The target is a putative metallo-hydrolase from Flavobacterium, and the sequence used here may be a single domain of it.

Target sequence: MEYVIKRFVNKPVDSNTYILYREGAGECILIDPGSSDNEDIYSFLVEKNIVPFYILLTHEHFDHILGVNFFLEKYGSCVCCSKETFERIRSPKKNLSVFYSGESYEVVLYEKFKIWKENIYTLLDFKIQAILTPGHTDSSLSFLIDDKLFSGDFIIENLQTVTKLPTGSKKDLEESCEKIKKYKINKIFPGHGKEFTL

Starting design, an 86-residue minibinder: MTEKQKERLELVQKLIKGFPEWSVSMLDNGNLIFRLGDQPLMDFRDDMSLLENAAFNRQAIKEMEDKGLDSTDMIAILDKIEKEAQ

Folding the sequences together gives this model.
Amino acid sequence: MEYVIKRFVNKPVDSNTYILYREGAGECILIDPGSSDNEDIYSFLVEKNIVPFYILLTHEHFDHILGVNFFLEKYGSCVCCSKETFERIRSPKKNLSVFYSGESYEVVLYEKFKIWKENIYTLLDFKIQAILTPGHTDSSLSFLIDDKLFSGDFIIENLQTVTKLPTGSKKDLEESCEKIKKYKINKIFPGHGKEFTL
Amino acid sequence: MTEKQKERLELVQKLIKGFPEWSVSMLDNGNLIFRLGDQPLMDFRDDMSLLENAAFNRQAIKEMEDKGLDSTDMIAILDKIEKEAQ
Repeated sequence: MEYVIKRFVNKPVDSNTYILYREGAGECILIDPGSSDNEDIYSFLVEKNIVPFYILLTHEHFDHILGVNFFLEKYGSCVCCSKETFERIRSPKKNLSVFYSGESYEVVLYEKFKIWKENIYTLLDFKIQAILTPGHTDSSLSFLIDDKLFSGDFIIENLQTVTKLPTGSKKDLEESCEKIKKYKINKIFPGHGKEFTL
Repeated sequence: MTEKQKERLELVQKLIKGFPEWSVSMLDNGNLIFRLGDQPLMDFRDDMSLLENAAFNRQAIKEMEDKGLDSTDMIAILDKIEKEAQ
């Protein structure tokens, strides 16, 4: 069965949310719902008659998580992320929202969280390989589906990965870049900017 | 974008020229967002003065002292903005 990857550019700071769904199915997966304004994504979900049963988080930074509370409240979505991401999204200091407009952000609903490690998981008949790719943060997961990598901020086209923020490491990034060479990856869906061919 | 907002953006862009990893742009609501690379980090509210915004961000930096933030550039940027705003 064919599937669709739909990208939405988030507000306010142009991070990416991805929706992964099959035509005719009633359920989908959100990856990094980071928008402060979820109207466009909500309208799309209603039009397609699908519900976001799962949320995958690549990491904890605020611009990738601003929509999590909305989708948890609206749909009761199951959130999958690393242990460190699970803990840090609840802390405005650790998700870096303490700097943002005096409106610190934290994920307050936590009933349906699953801690993911490096493994292969099956959600909605998607086979998802979670790969630990530290560098931008020490918590970062990338999600490999077929030959398509949802990298968060681990790799972005034509930009040097930011490793200077808390838990970041240039050494970790270099090791992660070497690590992913073992995987069959043809296309990258980054946390910022357009998808690109590897 | 109002003339006042444009002038403020251009002033801050000029002041951060010495910080090549940093950029600043205006969000739809008129606030300024400072990015390290592609990472959005601190913002300046349109409804607050440059000095008030700098003070807010200094307090946020202070709260991050024991969390592994290298705030050297951020403090230097805020210093330049405060000096100009006087």

The site is made mostly of loops. It includes a polar cluster of target residues (H61, D63, H136, D153, H192), the nonpolar I156, L159, V162 and L165, a stretch from K93 to S101, and a patch around V13. All structures and effects on binding described here are computer predictions, not measurements.

## Variant 1: D38N and M64Q

Binder D38 lies against target I156, L159 and H192, close to the like-charged D153, while binder M64 touches target K93, V98 and F99. Per the model, D38N with M64Q probably lowers affinity, so the starting design remains the current lead.

N38 hydrogen-bonds to target D153 but leaves L159, Q64 leaves target K93, and binder L36 and L41 lose some packing. The lost packing may outweigh the relief of charge repulsion.

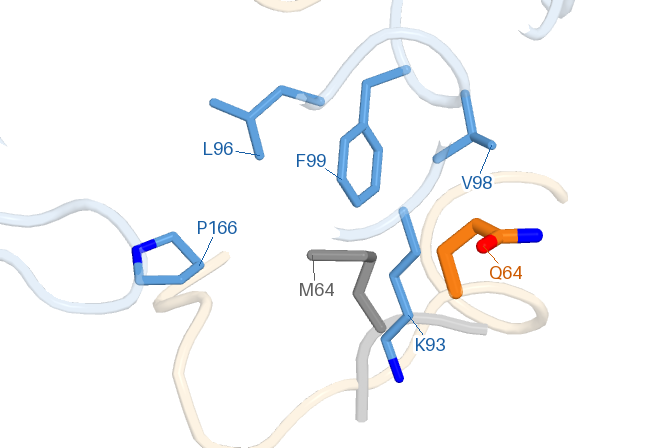
M64Q near target K93, V98 and F99, with the old side chain in gray, the new one in orange and target residues in blue. Each close-up shows one of several predicted models, with close polar atoms joined by dashes; the discussion ignores those that don't recur across predictions.

## Variant 2: F56R and K67L

In the binder's second helix, F56 rests on target F99 and G102, and K67 grazes target K93 and P166. With F56R and K67L, predicted binding rises, and this variant becomes the current lead.

R56 touches target S101, L67 settles against target K93, K94 and P166, and binder D66 gains a salt bridge to K93. Replacing a lysine beside the target's lysines plausibly trades repulsion for packing, though neither mutation is tested alone.

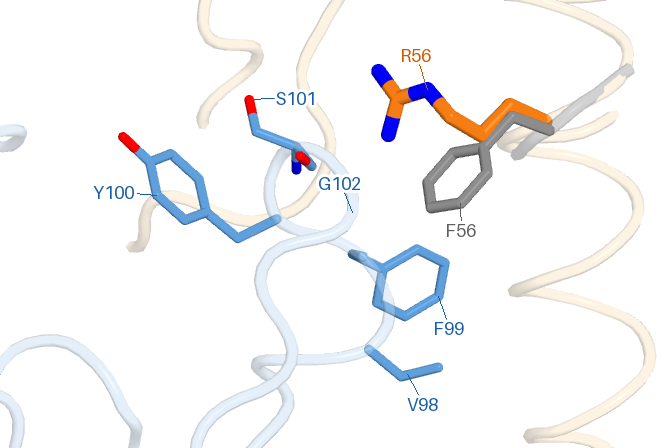
F56R beside target F99, S101 and G102.

## Variant 3: I33F and M64Q

Binder I33, in the second strand, touches target V13, and binder M64 sits against target K93, V98 and F99. The I33F and M64Q variant is predicted to bind less strongly than the current lead and is dropped.

F33 adds contact with target Y100. Q64 hydrogen-bonds to the target's K93 backbone but leaves V98, and the salt bridge from binder D66 disappears. Both variants containing M64Q fare worse, which hints that methionine suits this nonpolar patch better, without isolating the cause.

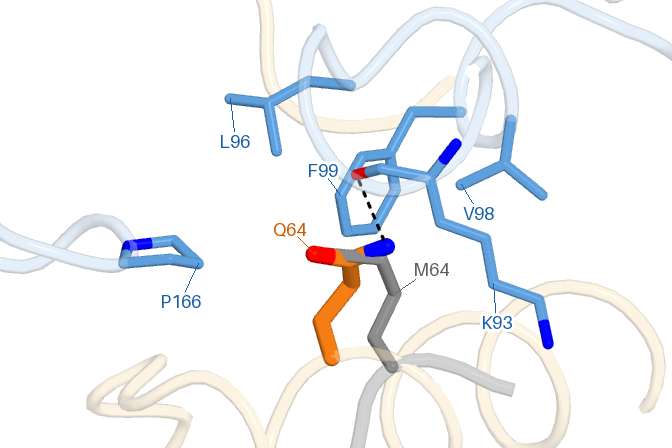
M64Q with target K93, L96, V98 and F99.

## Variant 4: M42V

Binder M42, in the third strand, only brushes target F99. The expectation is that M42V weakens binding, so methionine stays.

V42 brushes F99 too, and the direct contacts do not explain the result. Polar links from binder R45, E63 and D66 are lost, so the shorter, branched side chain may alter how the binder sits.

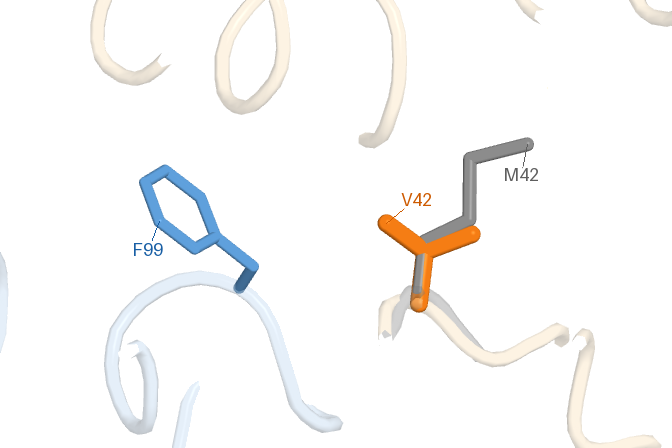
M42V next to target F99.

## Variant 5: Q39F

Binder Q39, also in the third strand, hydrogen-bonds to target H136 and lies against V162 and L165. Per the model, Q39F probably lowers affinity sharply, and the current lead stands.

F39 touches target H61, L96 and L165 but cannot make the hydrogen bond. A nonpolar ring seems a poor substitute for an amide beside these histidines.

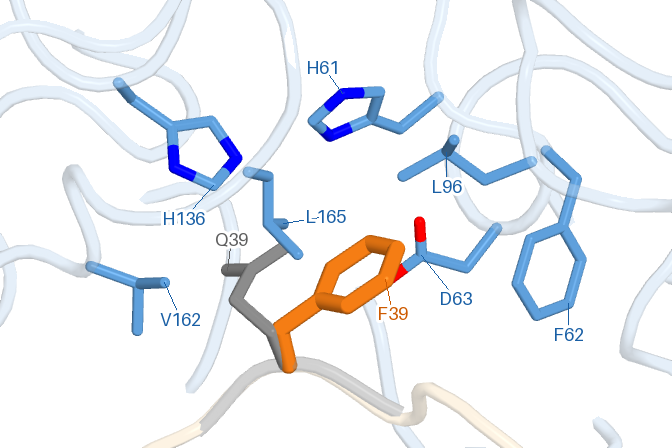
Q39F among target H61, L96, H136 and L165.

## Variant 6: D38L and Q39F

Binder D38 sits near target D153, against I156, L159 and H192, and its neighbor Q39 bonds to target H136. With D38L and Q39F, modelled binding drops steeply, and neither is kept.

L38 preserves the packing without the charge, while F39 touches target H136 without bonding to it. Q39F alone produces a large predicted loss, so it probably dominates here too.

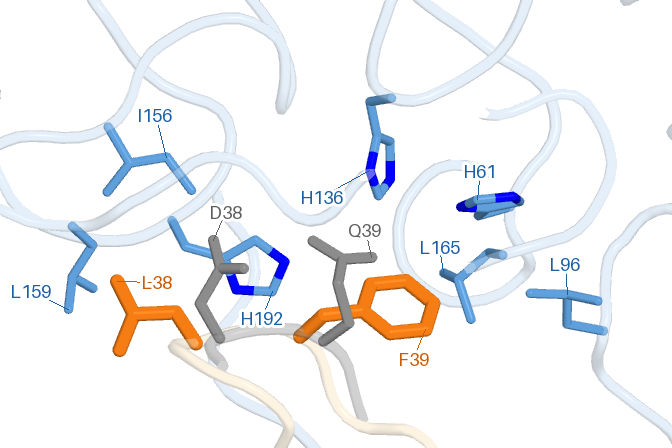
D38L and Q39F with target H61, H136, I156, L159 and H192.

## Variant 7: L36V and E63R

Binder L36, in the second strand, touches target V162, and the backbone of binder E63, in the second helix, hydrogen-bonds to target K93. The L36V and E63R variant is computed to bind less strongly than the current lead and is set aside.

R63 keeps the backbone bond and adds contact with target V98, but V36 hardly reaches target V162. Either the shorter side chain or the new positive charge near K93 could be responsible.

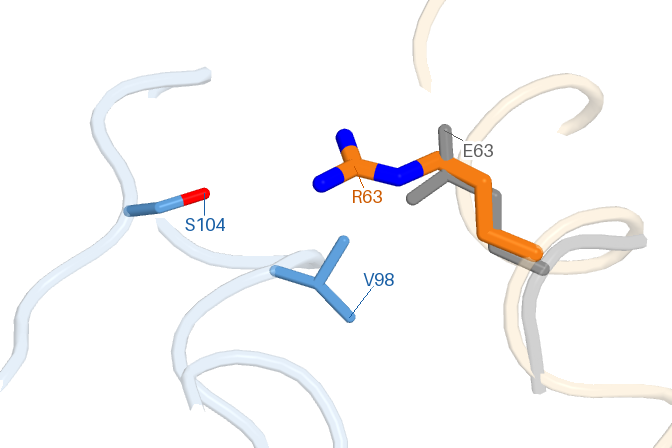
E63R near target V98 and S104.

## Variant 8: Q39H and L67G

Binder Q39 bonds to target H136, and binder L67 lies against target K93, K94 and P166. Q39H with L67G is expected to weaken binding, so the current lead is unchanged.

H39 touches target H61, H136 and L165 without the hydrogen bond, and G67 retains only a faint contact with target P166. Glycine also tends to destabilize helices, so both mutations may contribute.

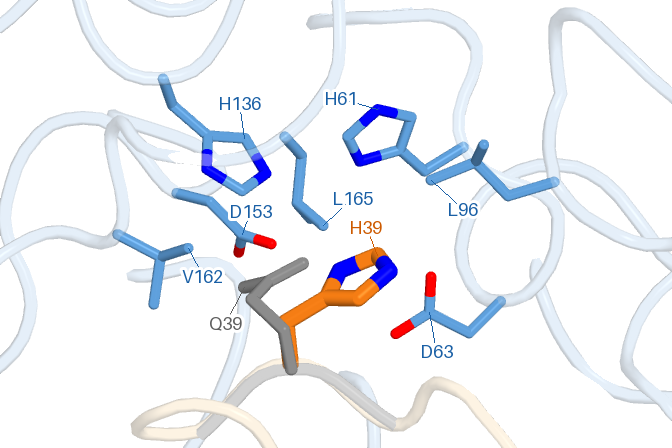
Q39H among target H61, H136 and L165.

## Variant 9: L67I

Binder L67 contacts target K93, K94 and P166. Per the model, L67I probably leaves affinity about the same, and leucine is retained.

I67 keeps target K93 and P166 but loses K94. The position appears to accept either branched nonpolar side chain, with the K94 contact dispensable.

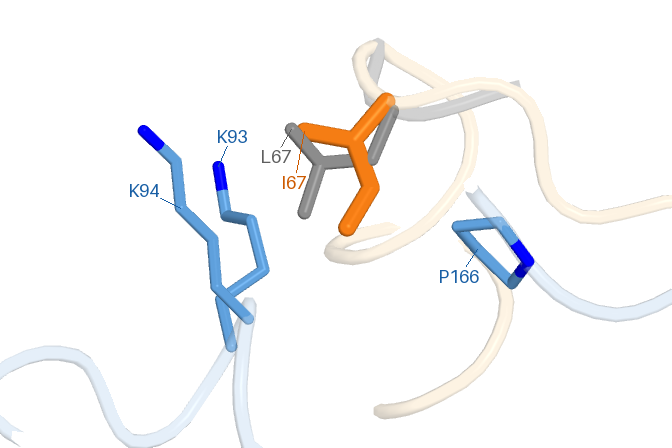
L67I beside target K93, K94 and P166.

## Variant 10: L69R

Binder L69, in the loop after the second helix, rests on target F99 and P166. With L69R, predicted binding drops, and the mutation is discarded.

R69 touches the same residues, but their nonpolar rings probably suit leucine better than a charged side chain. Target K164 also switches its salt bridge from binder E21 to binder D73.

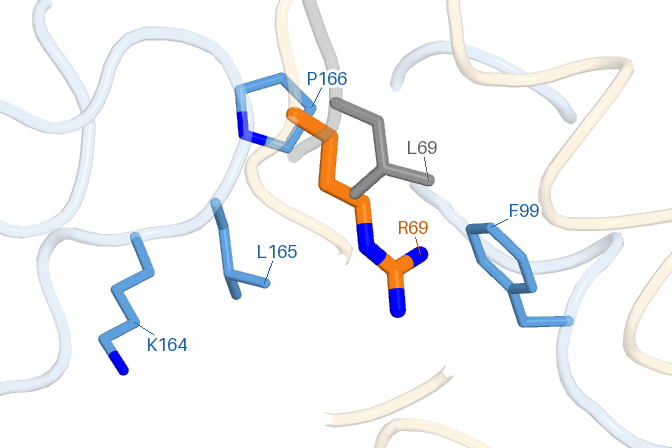
L69R near target F99, K164 and P166.

## Variant 11: D38Y

Binder D38, in the loop before the third strand, touches target I156, L159 and H192, with its negative charge close to target D153. The D38Y variant is predicted to bind more strongly than the current lead and replaces it.

Y38 keeps that packing and extends it to target H136, D153, T161 and V162. It also hydrogen-bonds to H136 and to the backbones of D153 and V162. The likely benefit is a ring that fills the pocket while removing the charge repulsion.

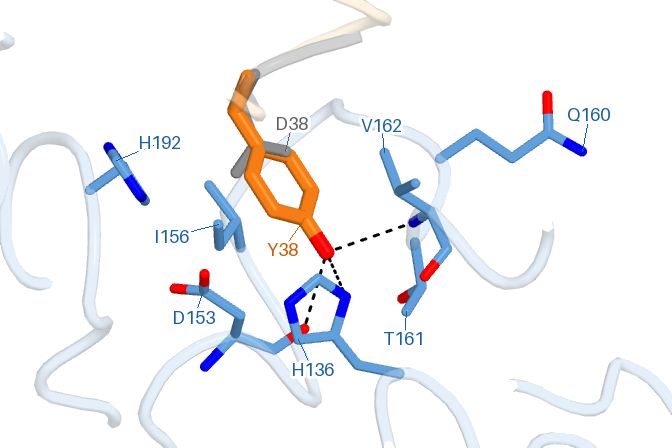
D38Y among target H136, D153, I156, V162 and H192.

## Variant 12: L41Y and L67I

In the current lead, binder L41 on the third strand touches target L165, and binder L67 touches target K93 and K94. The prediction is that L41Y with L67I weakens binding, so neither is carried forward.

Y41 adds target V162, and I67 exchanges target K94 for P166. Binder Q39 loses a hydrogen bond that it makes to target H61 in the current lead. Since L67I alone was about neutral earlier, the bulkier Y41 is the likelier cause, perhaps by disturbing Q39.

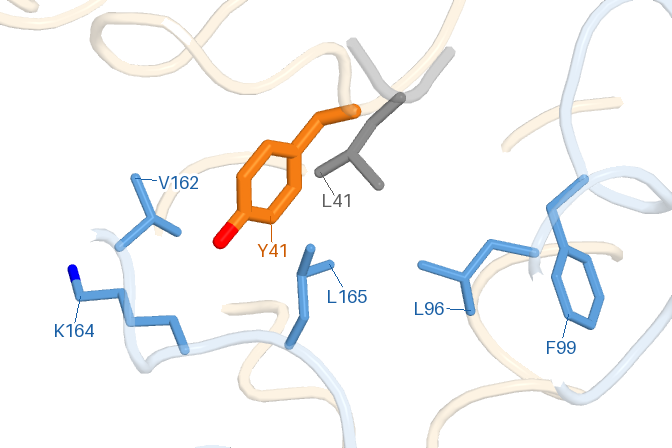
L41Y near target F99, V162 and L165.

## Variant 13: N31Y and Y38F

Binder N31 skims target S101, while binder Y38 fills its pocket and bonds to target H136, D153 and V162. Per the model, N31Y with Y38F probably has little effect on affinity, and the current lead stays.

Y31 remains marginal to the interface. F38 keeps all of tyrosine's packing and none of its hydrogen bonds. Unless N31Y compensates, this suggests that the ring matters more than the hydroxyl.

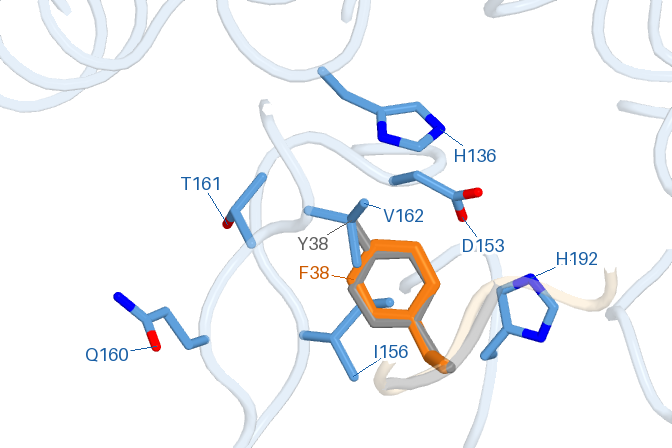
Y38F with target H136, D153, T161 and V162.

## Variant 14: Y38L and D43L

Binder Y38 occupies the pocket by target H136 and D153, and binder D43 lies against target Y100 and S101, bonding to the serine's side chain and backbone. With Y38L and D43L, computed binding falls, and the variant is dropped.

L38 reaches only target I156, L159 and H192, and L43 keeps its packing but loses the hydrogen bonds. A less filled pocket, the missing bonds or both could explain the loss.

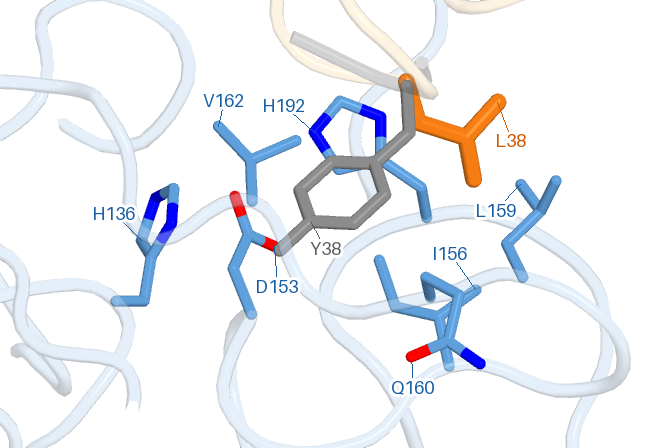
Y38L with target H136, I156, L159 and H192.

## Variant 15: M42N

Binder M42 rests against target F99 in the current lead. The M42N variant is predicted to bind far less strongly and is not adopted.

The model cannot place this variant reliably on the target, so its contacts are unknown. Since valine also fares worse here, a long nonpolar side chain may be needed to support the binder's fold or its fit against F99.

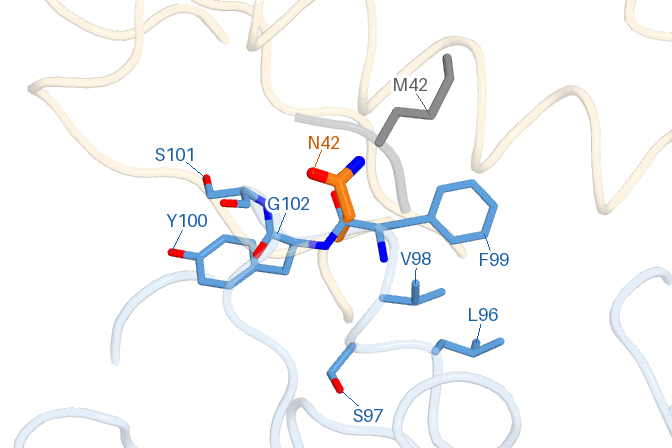
M42N, overlaid on the earlier design's pose, near target V98, F99 and Y100.

## Variant 16: L41Q and L67I

Binder L41 contacts target L165, and binder L67 contacts target K93 and K94. L41Q with L67I is expected to weaken binding, so both leucines stay.

Q41 only grazes target F99, V162 and L165, and I67 again trades target K94 for P166. Binder Q39 loses its bond to target H61, and binder P40 leaves target D63. Given the earlier tolerance of L67I, the probable cause is polar glutamine facing a nonpolar surface.

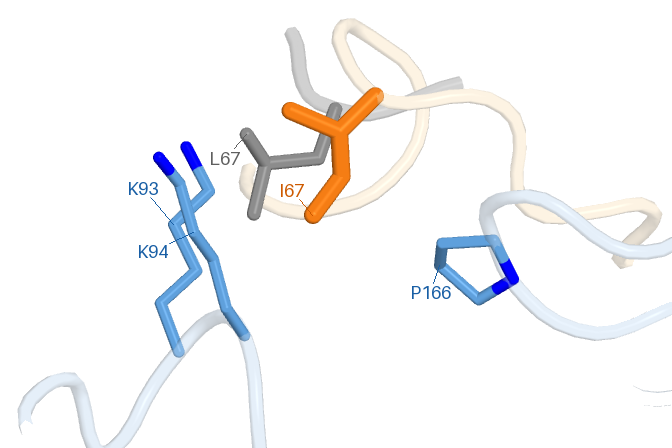
L67I with target K93, K94 and P166.

## Variant 17: Q39L

Binder Q39 hydrogen-bonds to target H61 and H136 and touches V162 and L165. Per the model, Q39L probably lowers affinity by a wide margin, and glutamine is kept.

L39 lies against target D153, V162 and H192 with no hydrogen bonds. Every replacement tried here loses the bond to H136, which suggests that glutamine's reach and polar tip are both important.

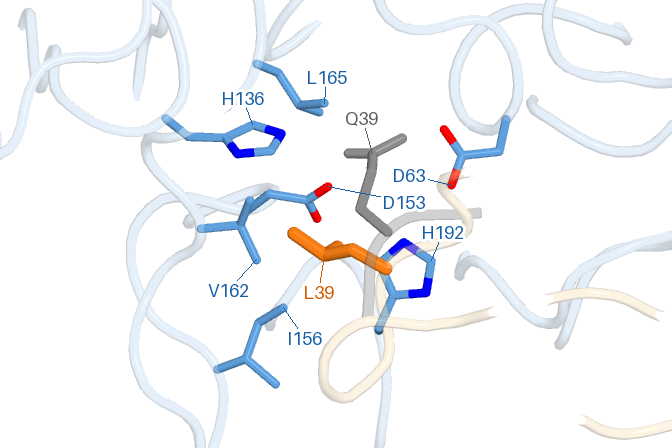
Q39L among target H136, D153, V162 and H192.

## The final design

The best design overall is variant 11, which carries D38Y, F56R and K67L. It is predicted to bind far better than the starting design, and its interface is modelled with confidence.

Final sequence: MTEKQKERLELVQKLIKGFPEWSVSMLDNGNLIFRLGYQPLMDFRDDMSLLENAARNRQAIKEMEDLGLDSTDMIAILDKIEKEAQ

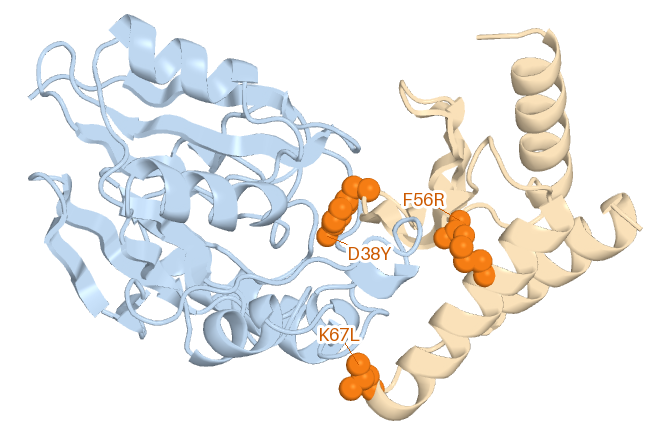
The whole final complex, with the target in pale blue, the binder in pale orange and the side chains that differ from the start as orange spheres.

## What the target wants from a binder

The predictions favor an aromatic residue at binder position 38, filling the pocket lined by target H136, D153, I156, V162 and H192. Tyrosine works, and phenylalanine appears comparable. Next to it they favor glutamine at 39, bonding to target H61 and H136.

Around target F99, L165 and P166, they favor nonpolar binder side chains: methionine at 42, leucine at 69 and probably leucine at 41. Leucine or isoleucine suits binder position 67, beside target K93, although the gain from L67 cannot be separated from that of R56. Keeping binder L36, D43 and M64 also looks preferable, on evidence from paired mutations only.

The changes to avoid most, by these predictions, are a nonpolar replacement for binder Q39 and a short polar one for M42. They also disfavor valine at 42, arginine at 69, and an aspartate left at 38 beside target D153.